User: The target is an immunity protein 35 domain-containing protein from Actinomycetes: MAAERYRADSENGDHVADPSARTLTRLIATLDLADNTFVVIQPDDEDPDWFTSVVLLDPHTYEVERRDQRTSEHGKATMTNPATIAHDLTTWMTSRDLPDQPPRPTHFQNTP
The starting minibinder is: QFVNVEEAAEAIEELMISKGFSKTSIEIVRRWLSSFERLVAKNGGISEDVVIDVLEELYDLVKETNDIGYIRARAAQLRRRIQRQ

Folding the sequences together gives this model.
Amino acid sequence: MAAERYRADSENGDHVADPSARTLTRLIATLDLADNTFVVIQPDDEDPDWFTSVVLLDPHTYEVERRDQRTSEHGKATMTNPATIAHDLTTWMTSRDLPDQPPRPTHFQNTP
Amino acid sequence: QFVNVEEAAEAIEELMISKGFSKTSIEIVRRWLSSFERLVAKNGGISEDVVIDVLEELYDLVKETNDIGYIRARAAQLRRRIQRQ
């Protein structure tokens, strides 16, 4: 099952195809208030149906956003742990690819 | 129509301020816009006209929506377009 479906793009121009949770942890942990404050992850499509992003707000705090046009889902959370954020995002992102989405738990997988 | 990258960047920032975007959102976009200025300044790099066209598209997007998350996602795609030249 090939999974070159997502791209992560950081403010500074770094990009990673199909980032693992470990790679996302690194991208988030290396965000910097001076010149690399966010990373966006979205499908590698011309007109993406969803995106998620992580924005560094201060040295210890991130704003995490999730948007899915198909479901009208839009959520924001303030989080502090890059590894927890990365795992949460990875779970959310891979659930976007499931052909049968409706029976998912509705607690959003927001368990940091 | 913008004359140069600096004018386009200033116009985007002013539009965001007038639409009431948060200070944090405006600062993030400002830094992102500064990365385009650096790309143009680098020798052998990118045509200023190409960057201006991208910034005009971004300006139009900011006119259409207050959704900073969507604006950032689209901006990342637009920069990738430039970098793939």
Where do they meet?

Advisor: On target strands bearing Phe38, Val40 and Phe51 among charged residues, and on loops containing Glu11 and Asp44 to Glu46. The binder uses its second and fourth helices and a loop. All structures and binding effects here come from computer models, not measurements. Each variant changes the parent, the best binder so far.

User: What would you expect from lysine in place of Trp32, which rests against target Glu11 and Phe38?

Advisor: Much weaker binding is predicted, with no reliable pose. Lysine likely cannot cover Phe38 as a broad aromatic ring does.

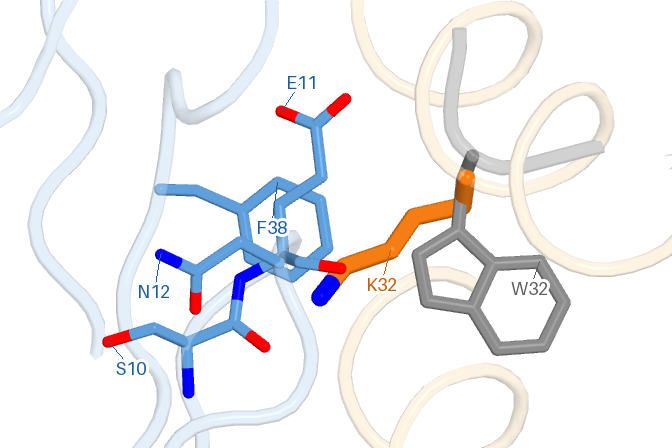
Lysine (new, orange) in place of Trp32 (old, gray), overlaid on the parent's pose near target Glu11 and Phe38 (blue). Dashes in these pictures mark polar contacts in a single prediction; the description keeps to bonds found in a majority of the models.

User: How does lysine in place of Arg80 look? The arginine hydrogen-bonds to target His15 and lies near target Arg7, a like charge.

Advisor: Unremarkable, with predicted binding about level, so the parent stays. Lysine gives up His15, leans on Arg7 and forms a salt bridge with target Asp44, perhaps an even trade.

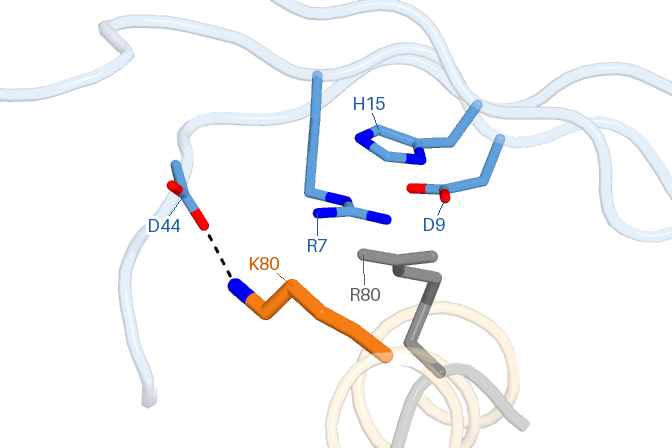
Lysine in place of Arg80, with target Arg7, His15 and Asp44.

User: Do leucine in place of Asp67 and threonine in place of Arg80 strengthen or weaken the complex? Asp67 pairs with target Arg67, close to target Glu65.

Advisor: They greatly weaken it in the model, leaving no dependable pose. Leucine may sit badly among those charges, but neither change is isolated.

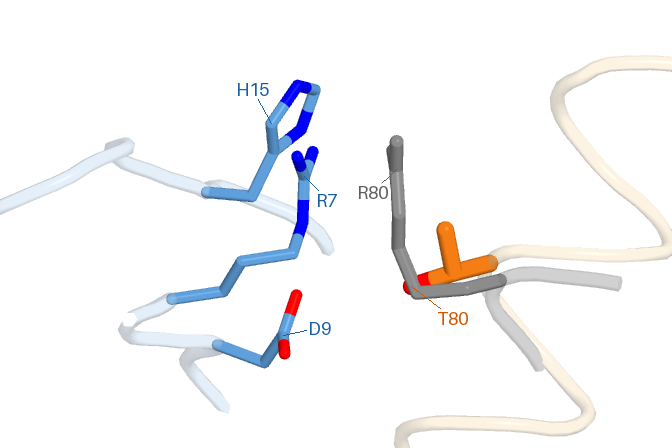
Threonine in place of Arg80, overlaid on the parent's pose near target Arg7 and His15.

User: Does glutamate in place of Arg79 improve affinity? The arginine hydrogen-bonds to the backbone of target Ser10 and Glu11.

Advisor: No, predicted affinity drops sharply and the placement becomes uncertain. Glutamate cannot donate hydrogen bonds to backbone carbonyls, and Glu11 may repel it.

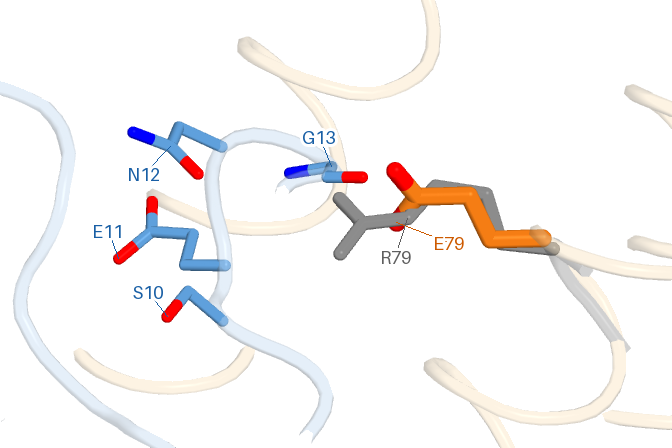
Glutamate in place of Arg79, overlaid on the parent's pose near target Ser10 and Glu11.

User: What should methionine in place of Ala76, which touches target Asp9, do to binding?

Advisor: It is expected to strengthen it, making this the new parent. Methionine keeps Asp9 and also reaches target Phe38 and Val40, apparently covering hydrophobic surface beyond alanine's reach.

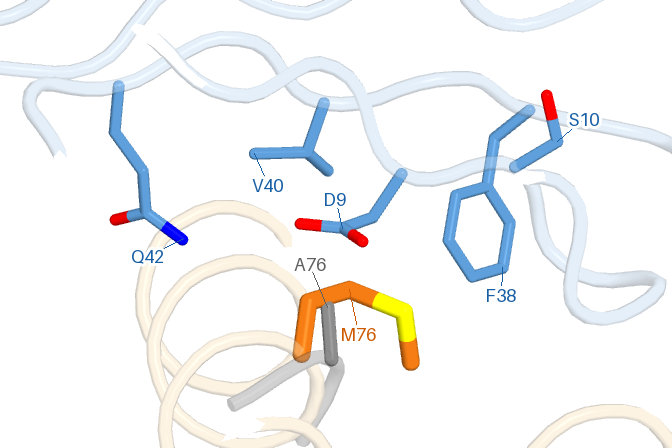
Methionine in place of Ala76, with target Asp9, Phe38 and Val40.

User: How about isoleucine in place of Arg72, serine in place of Arg74 and glutamine in place of Arg80? In this parent, Arg72 lies against target Phe38 and Val40, Arg74 bonds to target Glu46's backbone, and Arg80 contacts target Glu4, Arg7 and His15.

Advisor: Very poor: predicted binding collapses, with no trustworthy pose. Removing three arginines beside an acidic target may cost too much, though their shares are unknown.

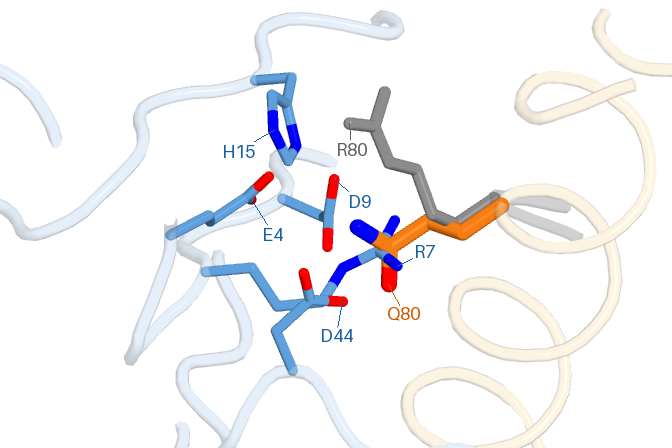
Glutamine in place of Arg80, overlaid on the parent's pose near target Glu4, Arg7 and His15.

User: Do serine in place of Asp67, the partner of target Arg67, and methionine in place of Arg72, beside target Phe38, strengthen or weaken the complex?

Advisor: Neither, by prediction, and the parent stays. The binder shifts: serine hydrogen-bonds to target Glu65 and methionine still touches Phe38. New contacts with target Ala34, Thr37 and Val55 may offset the loss of Arg79's backbone bonds and Trp32's contact with Phe38.

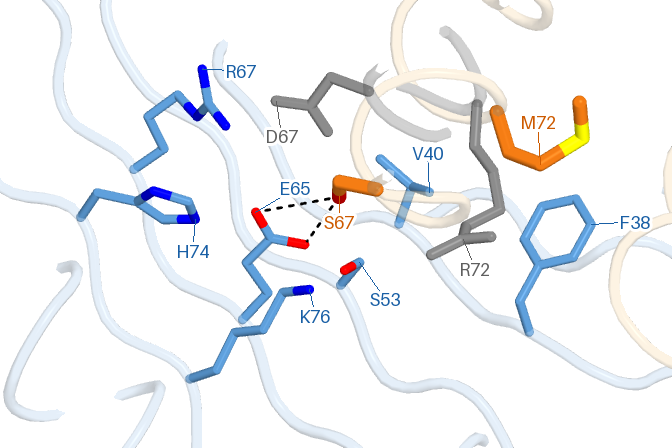
Methionine in place of Arg72 and serine in place of Asp67, with target Phe38, Glu65 and Arg67.

User: Do leucine in place of Met76 and histidine in place of Arg84 improve affinity? Met76 covers target Asp9, Phe38 and Val40; Arg84 pairs with target Asp44.

Advisor: No, computed affinity falls steeply, and no pose is convincing. Branched leucine may fit badly, or the mostly uncharged histidine may lose the salt bridge.

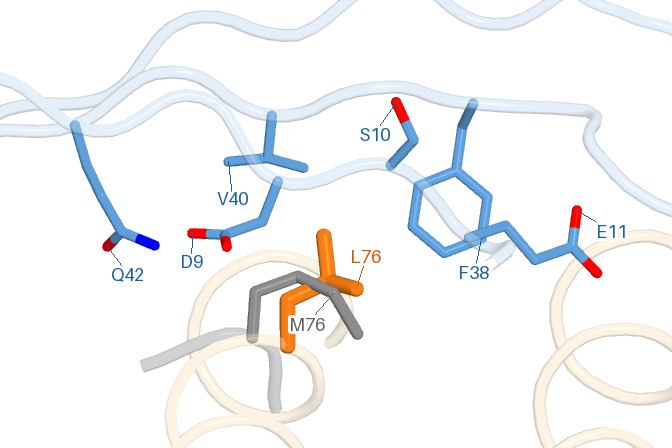
Leucine in place of Met76, with target Asp9, Phe38 and Val40.

User: What would you expect from tryptophan in place of Asp67, alanine in place of Tyr70 and glutamine in place of Arg79? The originals contact target Arg67, Phe51 and the Ser10–Glu11 backbone, respectively.

Advisor: Predicted binding is far weaker, without a credible pose. Three contact points change together, so blame cannot be assigned.

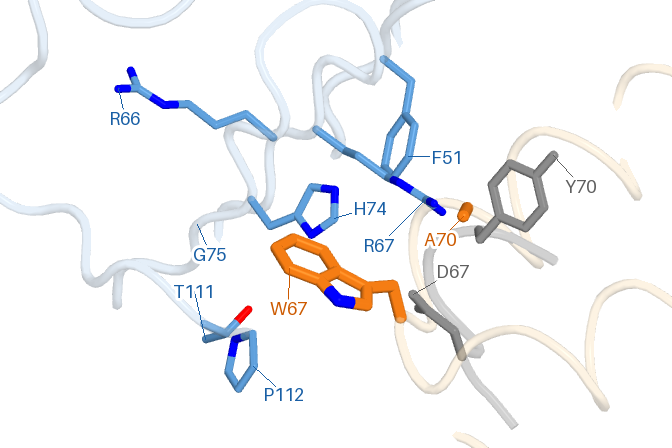
Tryptophan in place of Asp67 and alanine in place of Tyr70, with target Phe51 and Arg67.

User: How does asparagine look in place of Arg31, which forms a salt bridge with target Glu11?

Advisor: Very poor; modelled binding deteriorates greatly and the pose is unresolved. Short, neutral asparagine presumably cannot replace that charge pair.

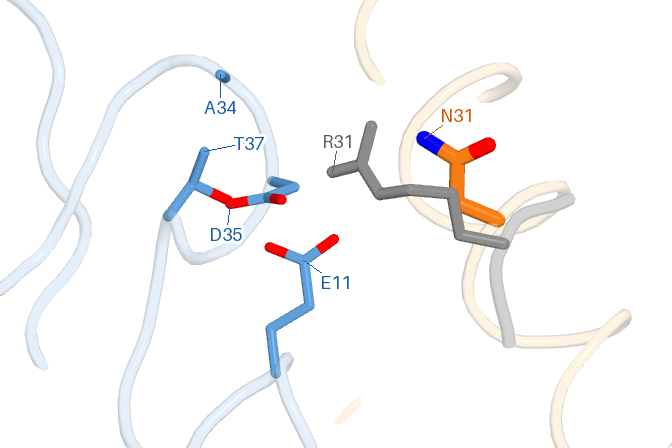
Asparagine in place of Arg31, overlaid on the parent's pose near target Glu11 and Asp35.

User: Does leucine in place of Tyr70, which rests on target Phe51, strengthen or weaken the complex?

Advisor: It is predicted to strengthen it, and joins Met76 in the parent. Leucine touches both Phe51 and target Arg67, suggesting that a compact hydrophobic group fits there better.

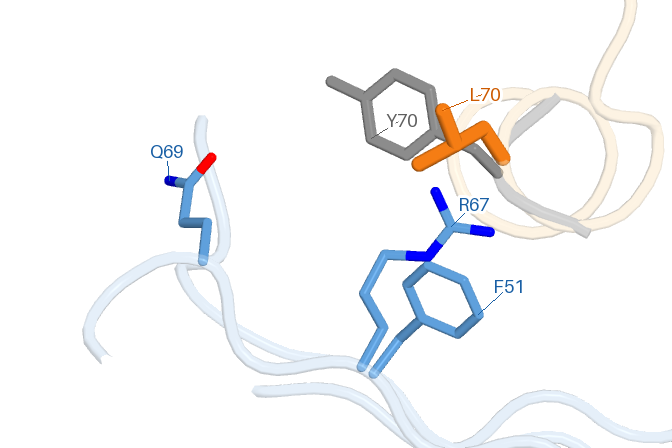
Leucine in place of Tyr70, with target Phe51 and Arg67.

User: Does alanine in place of Arg31 improve affinity? The arginine now contacts target Asp35 as well as Glu11.

Advisor: No, predicted affinity drops. Alanine only grazes Glu11, and Leu70 loses target Phe51. The missing salt bridge again seems costly, though the contacts don't explain why asparagine's drop is larger.

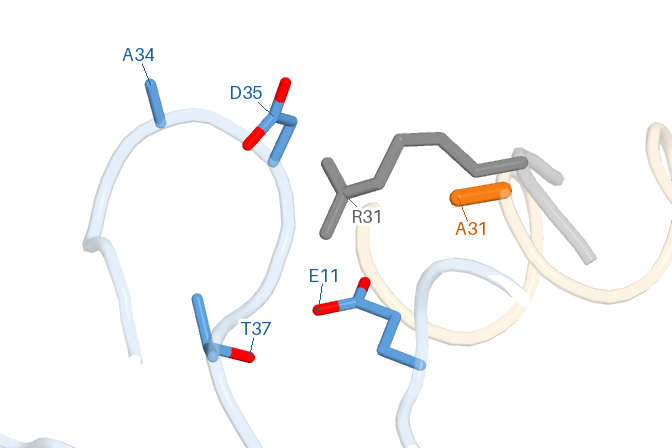
Alanine in place of Arg31, with target Glu11 and Asp35.

User: What should valine in place of Ile28, alanine in place of Arg31 and phenylalanine in place of Arg72 do? Ile28 and Arg72 both touch target Phe38.

Advisor: They are expected to weaken binding severely; no pose is reliable. Ala31 is already unfavorable alone, and disturbing the packing around Phe38 may compound that.

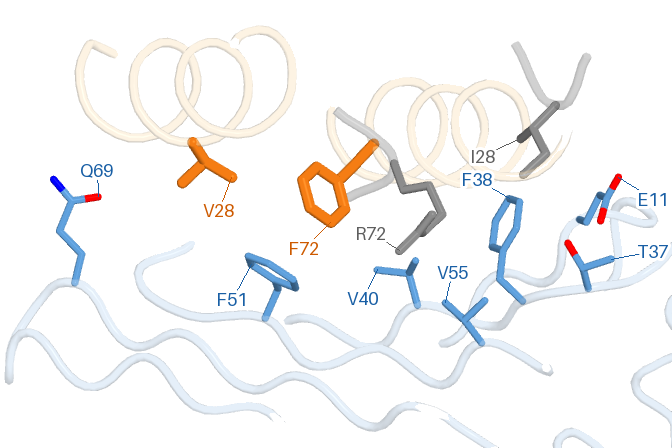
Phenylalanine in place of Arg72 and valine in place of Ile28, with target Phe38 and Val40.

User: How do alanine in place of Lys42 and serine in place of Arg80 look? Lys42 has no lasting target contact; Arg80 pairs with target Glu4 and Asp44 but presses against target Arg7.

Advisor: Promising: predicted binding improves, and both enter the parent. Serine touches Arg7, Ala42 stays off the target, and binder Gln77 gains a bond to target Glu46's backbone. Relieved repulsion may outweigh the lost salt bridges, although Ala42 could contribute indirectly.

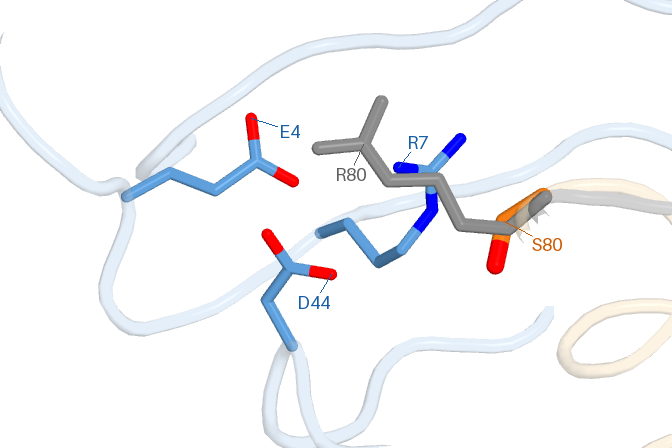
Serine in place of Arg80, with target Glu4, Arg7 and Asp44.

User: Does tyrosine in place of Arg79 strengthen or weaken the complex? Besides its backbone bonds, the arginine now touches target Gly13.

Advisor: It weakens the modelled complex greatly. Tyrosine finds no stable contact, and binder Gln77 stops packing against target Glu46. The ring apparently cannot replace arginine's several hydrogen-bond donors.

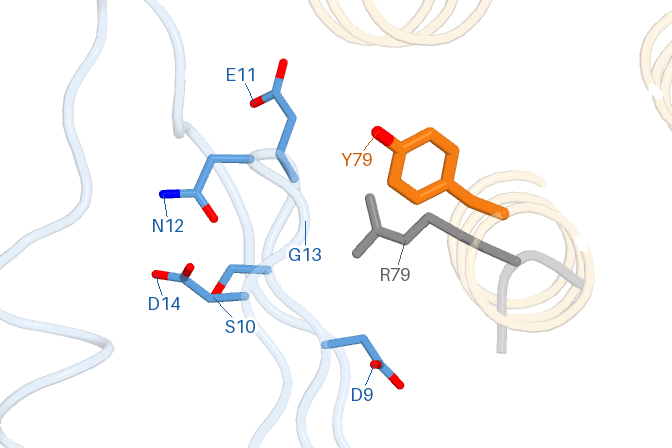
Tyrosine in place of Arg79, with target Ser10, Glu11 and Gly13.

User: Do glutamine in place of Arg31, lysine in place of Arg79 and tyrosine in place of Arg84 improve affinity? These arginines hold target Glu11, the Ser10–Glu11 backbone and Asp44, respectively.

Advisor: No, predicted affinity plunges. Glutamine just brushes target Glu11, lysine scarcely reaches Gly13, and tyrosine rests on His15. The lost polar bonds probably add up, and even positively charged lysine does not reproduce Arg79's here.

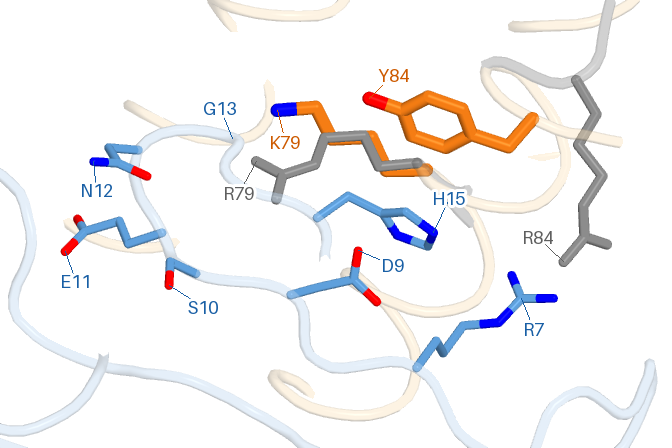
Lysine in place of Arg79 and tyrosine in place of Arg84, with target Ser10, Glu11, Gly13 and His15.

User: What would you expect from glutamine in place of Arg74, which hydrogen-bonds to target Glu46's backbone?

Advisor: Computed binding is much weaker. Glutamine makes no consistent contact, suggesting that this acidic loop calls for arginine's reach and charged, forked tip.

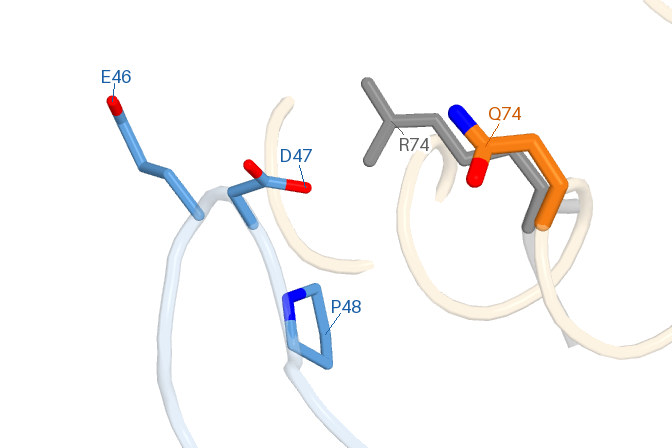
Glutamine in place of Arg74, with target Glu46, Asp47 and Pro48.

User: How do lysine in place of Arg74, asparagine in place of Ser80 and alanine in place of Gln83 look? Arg74 holds that loop, Ser80 touches target Arg7, and Gln83 hydrogen-bonds to Arg7.

Advisor: Poor; predicted binding deteriorates. Asparagine bonds to Arg7, but lysine and alanine have no firm contacts, and binder Gln77 trades target Glu46 for target Gln42. A looser hold on the acidic loop may be responsible, though no change is isolated.

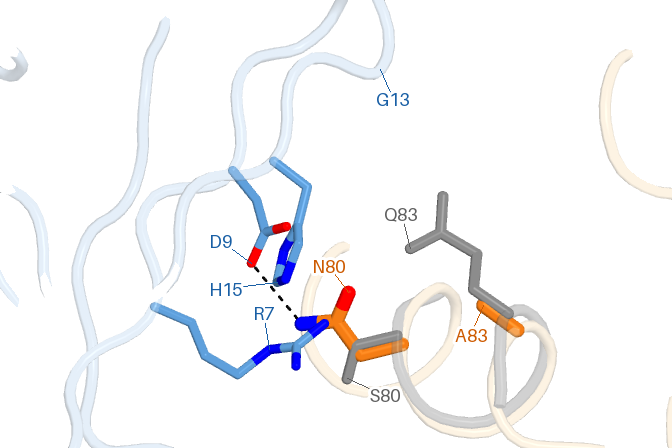
Asparagine in place of Ser80 and alanine in place of Gln83, with target Arg7 and His15.

User: Do aspartate in place of Ser34, threonine in place of Ser47 and lysine in place of Arg84 strengthen or weaken the complex? Neither serine steadily touches the target; Arg84 pairs with target Asp44, near target Arg7.

Advisor: They strengthen it in the prediction, and all are kept. Lysine has the same neighbors, the other two remain off the target, and binder Gln77 loses its bond to target Glu46's backbone. These contacts don't explain the gain.

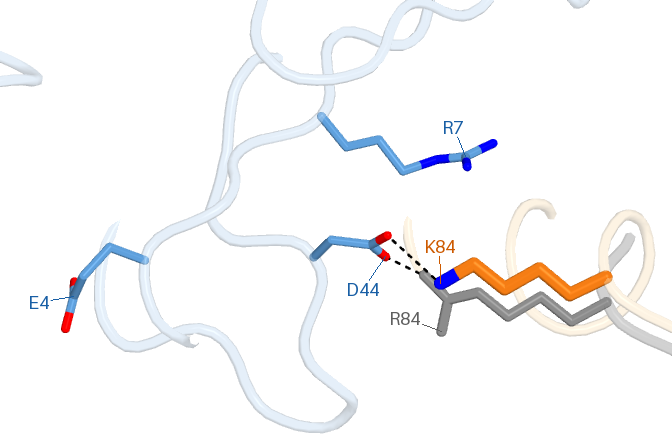
Lysine in place of Arg84, with target Arg7 and Asp44.

User: Which design is best overall?

Advisor: That one, carrying Asp34, Ala42, Thr47, Leu70, Met76, Ser80 and Lys84. It has a confidently modelled interface and is predicted to bind far better than the starting design.
Its sequence is: QFVNVEEAAEAIEELMISKGFSKTSIEIVRRWLDSFERLVAANGGITEDVVIDVLEELYDLVKETNDIGLIRARAMQLRSRIQKQ

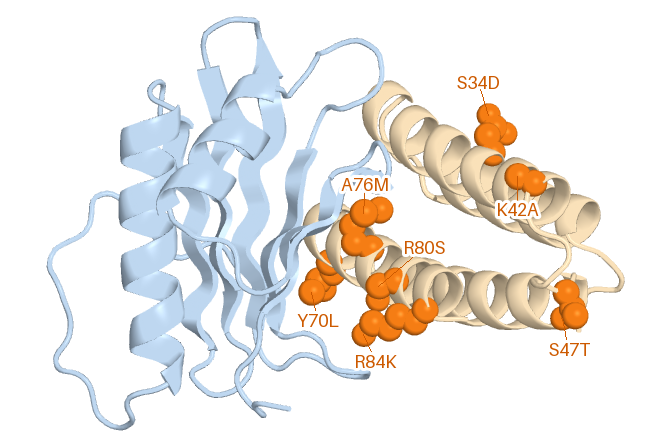
The final complex, with the target pale blue, the binder pale orange and side chains differing from the start as orange spheres.

User: What does this target want from a binder?

Advisor: The predictions favor hydrophobic packing ringed by arginines. Flexible methionine at binder position 76 covers target Phe38 and Val40, while compact leucine at 70 meets target Phe51. Tryptophan at 32 is much preferred to lysine.

Around that center, they favor binder Arg31 for target Glu11, binder Arg79 for the target's Ser10–Glu11 backbone, and binder Arg74 for target Glu46's backbone. Each is costly to replace alone, and lysine at 74 or 79, seen only alongside other changes, fails to keep the backbone bonds. Binder positions 67 and 72 tolerate serine and methionine together, with a shifted pose.

With less certainty, since these changes come in groups, the predictions favor small, neutral serine at 80 beside target Arg7, and a positive side chain at 84 for target Asp44. The main things they suggest avoiding are lysine in place of Trp32, an acid or aromatic ring at 79, and short or neutral replacements for the three anchoring arginines.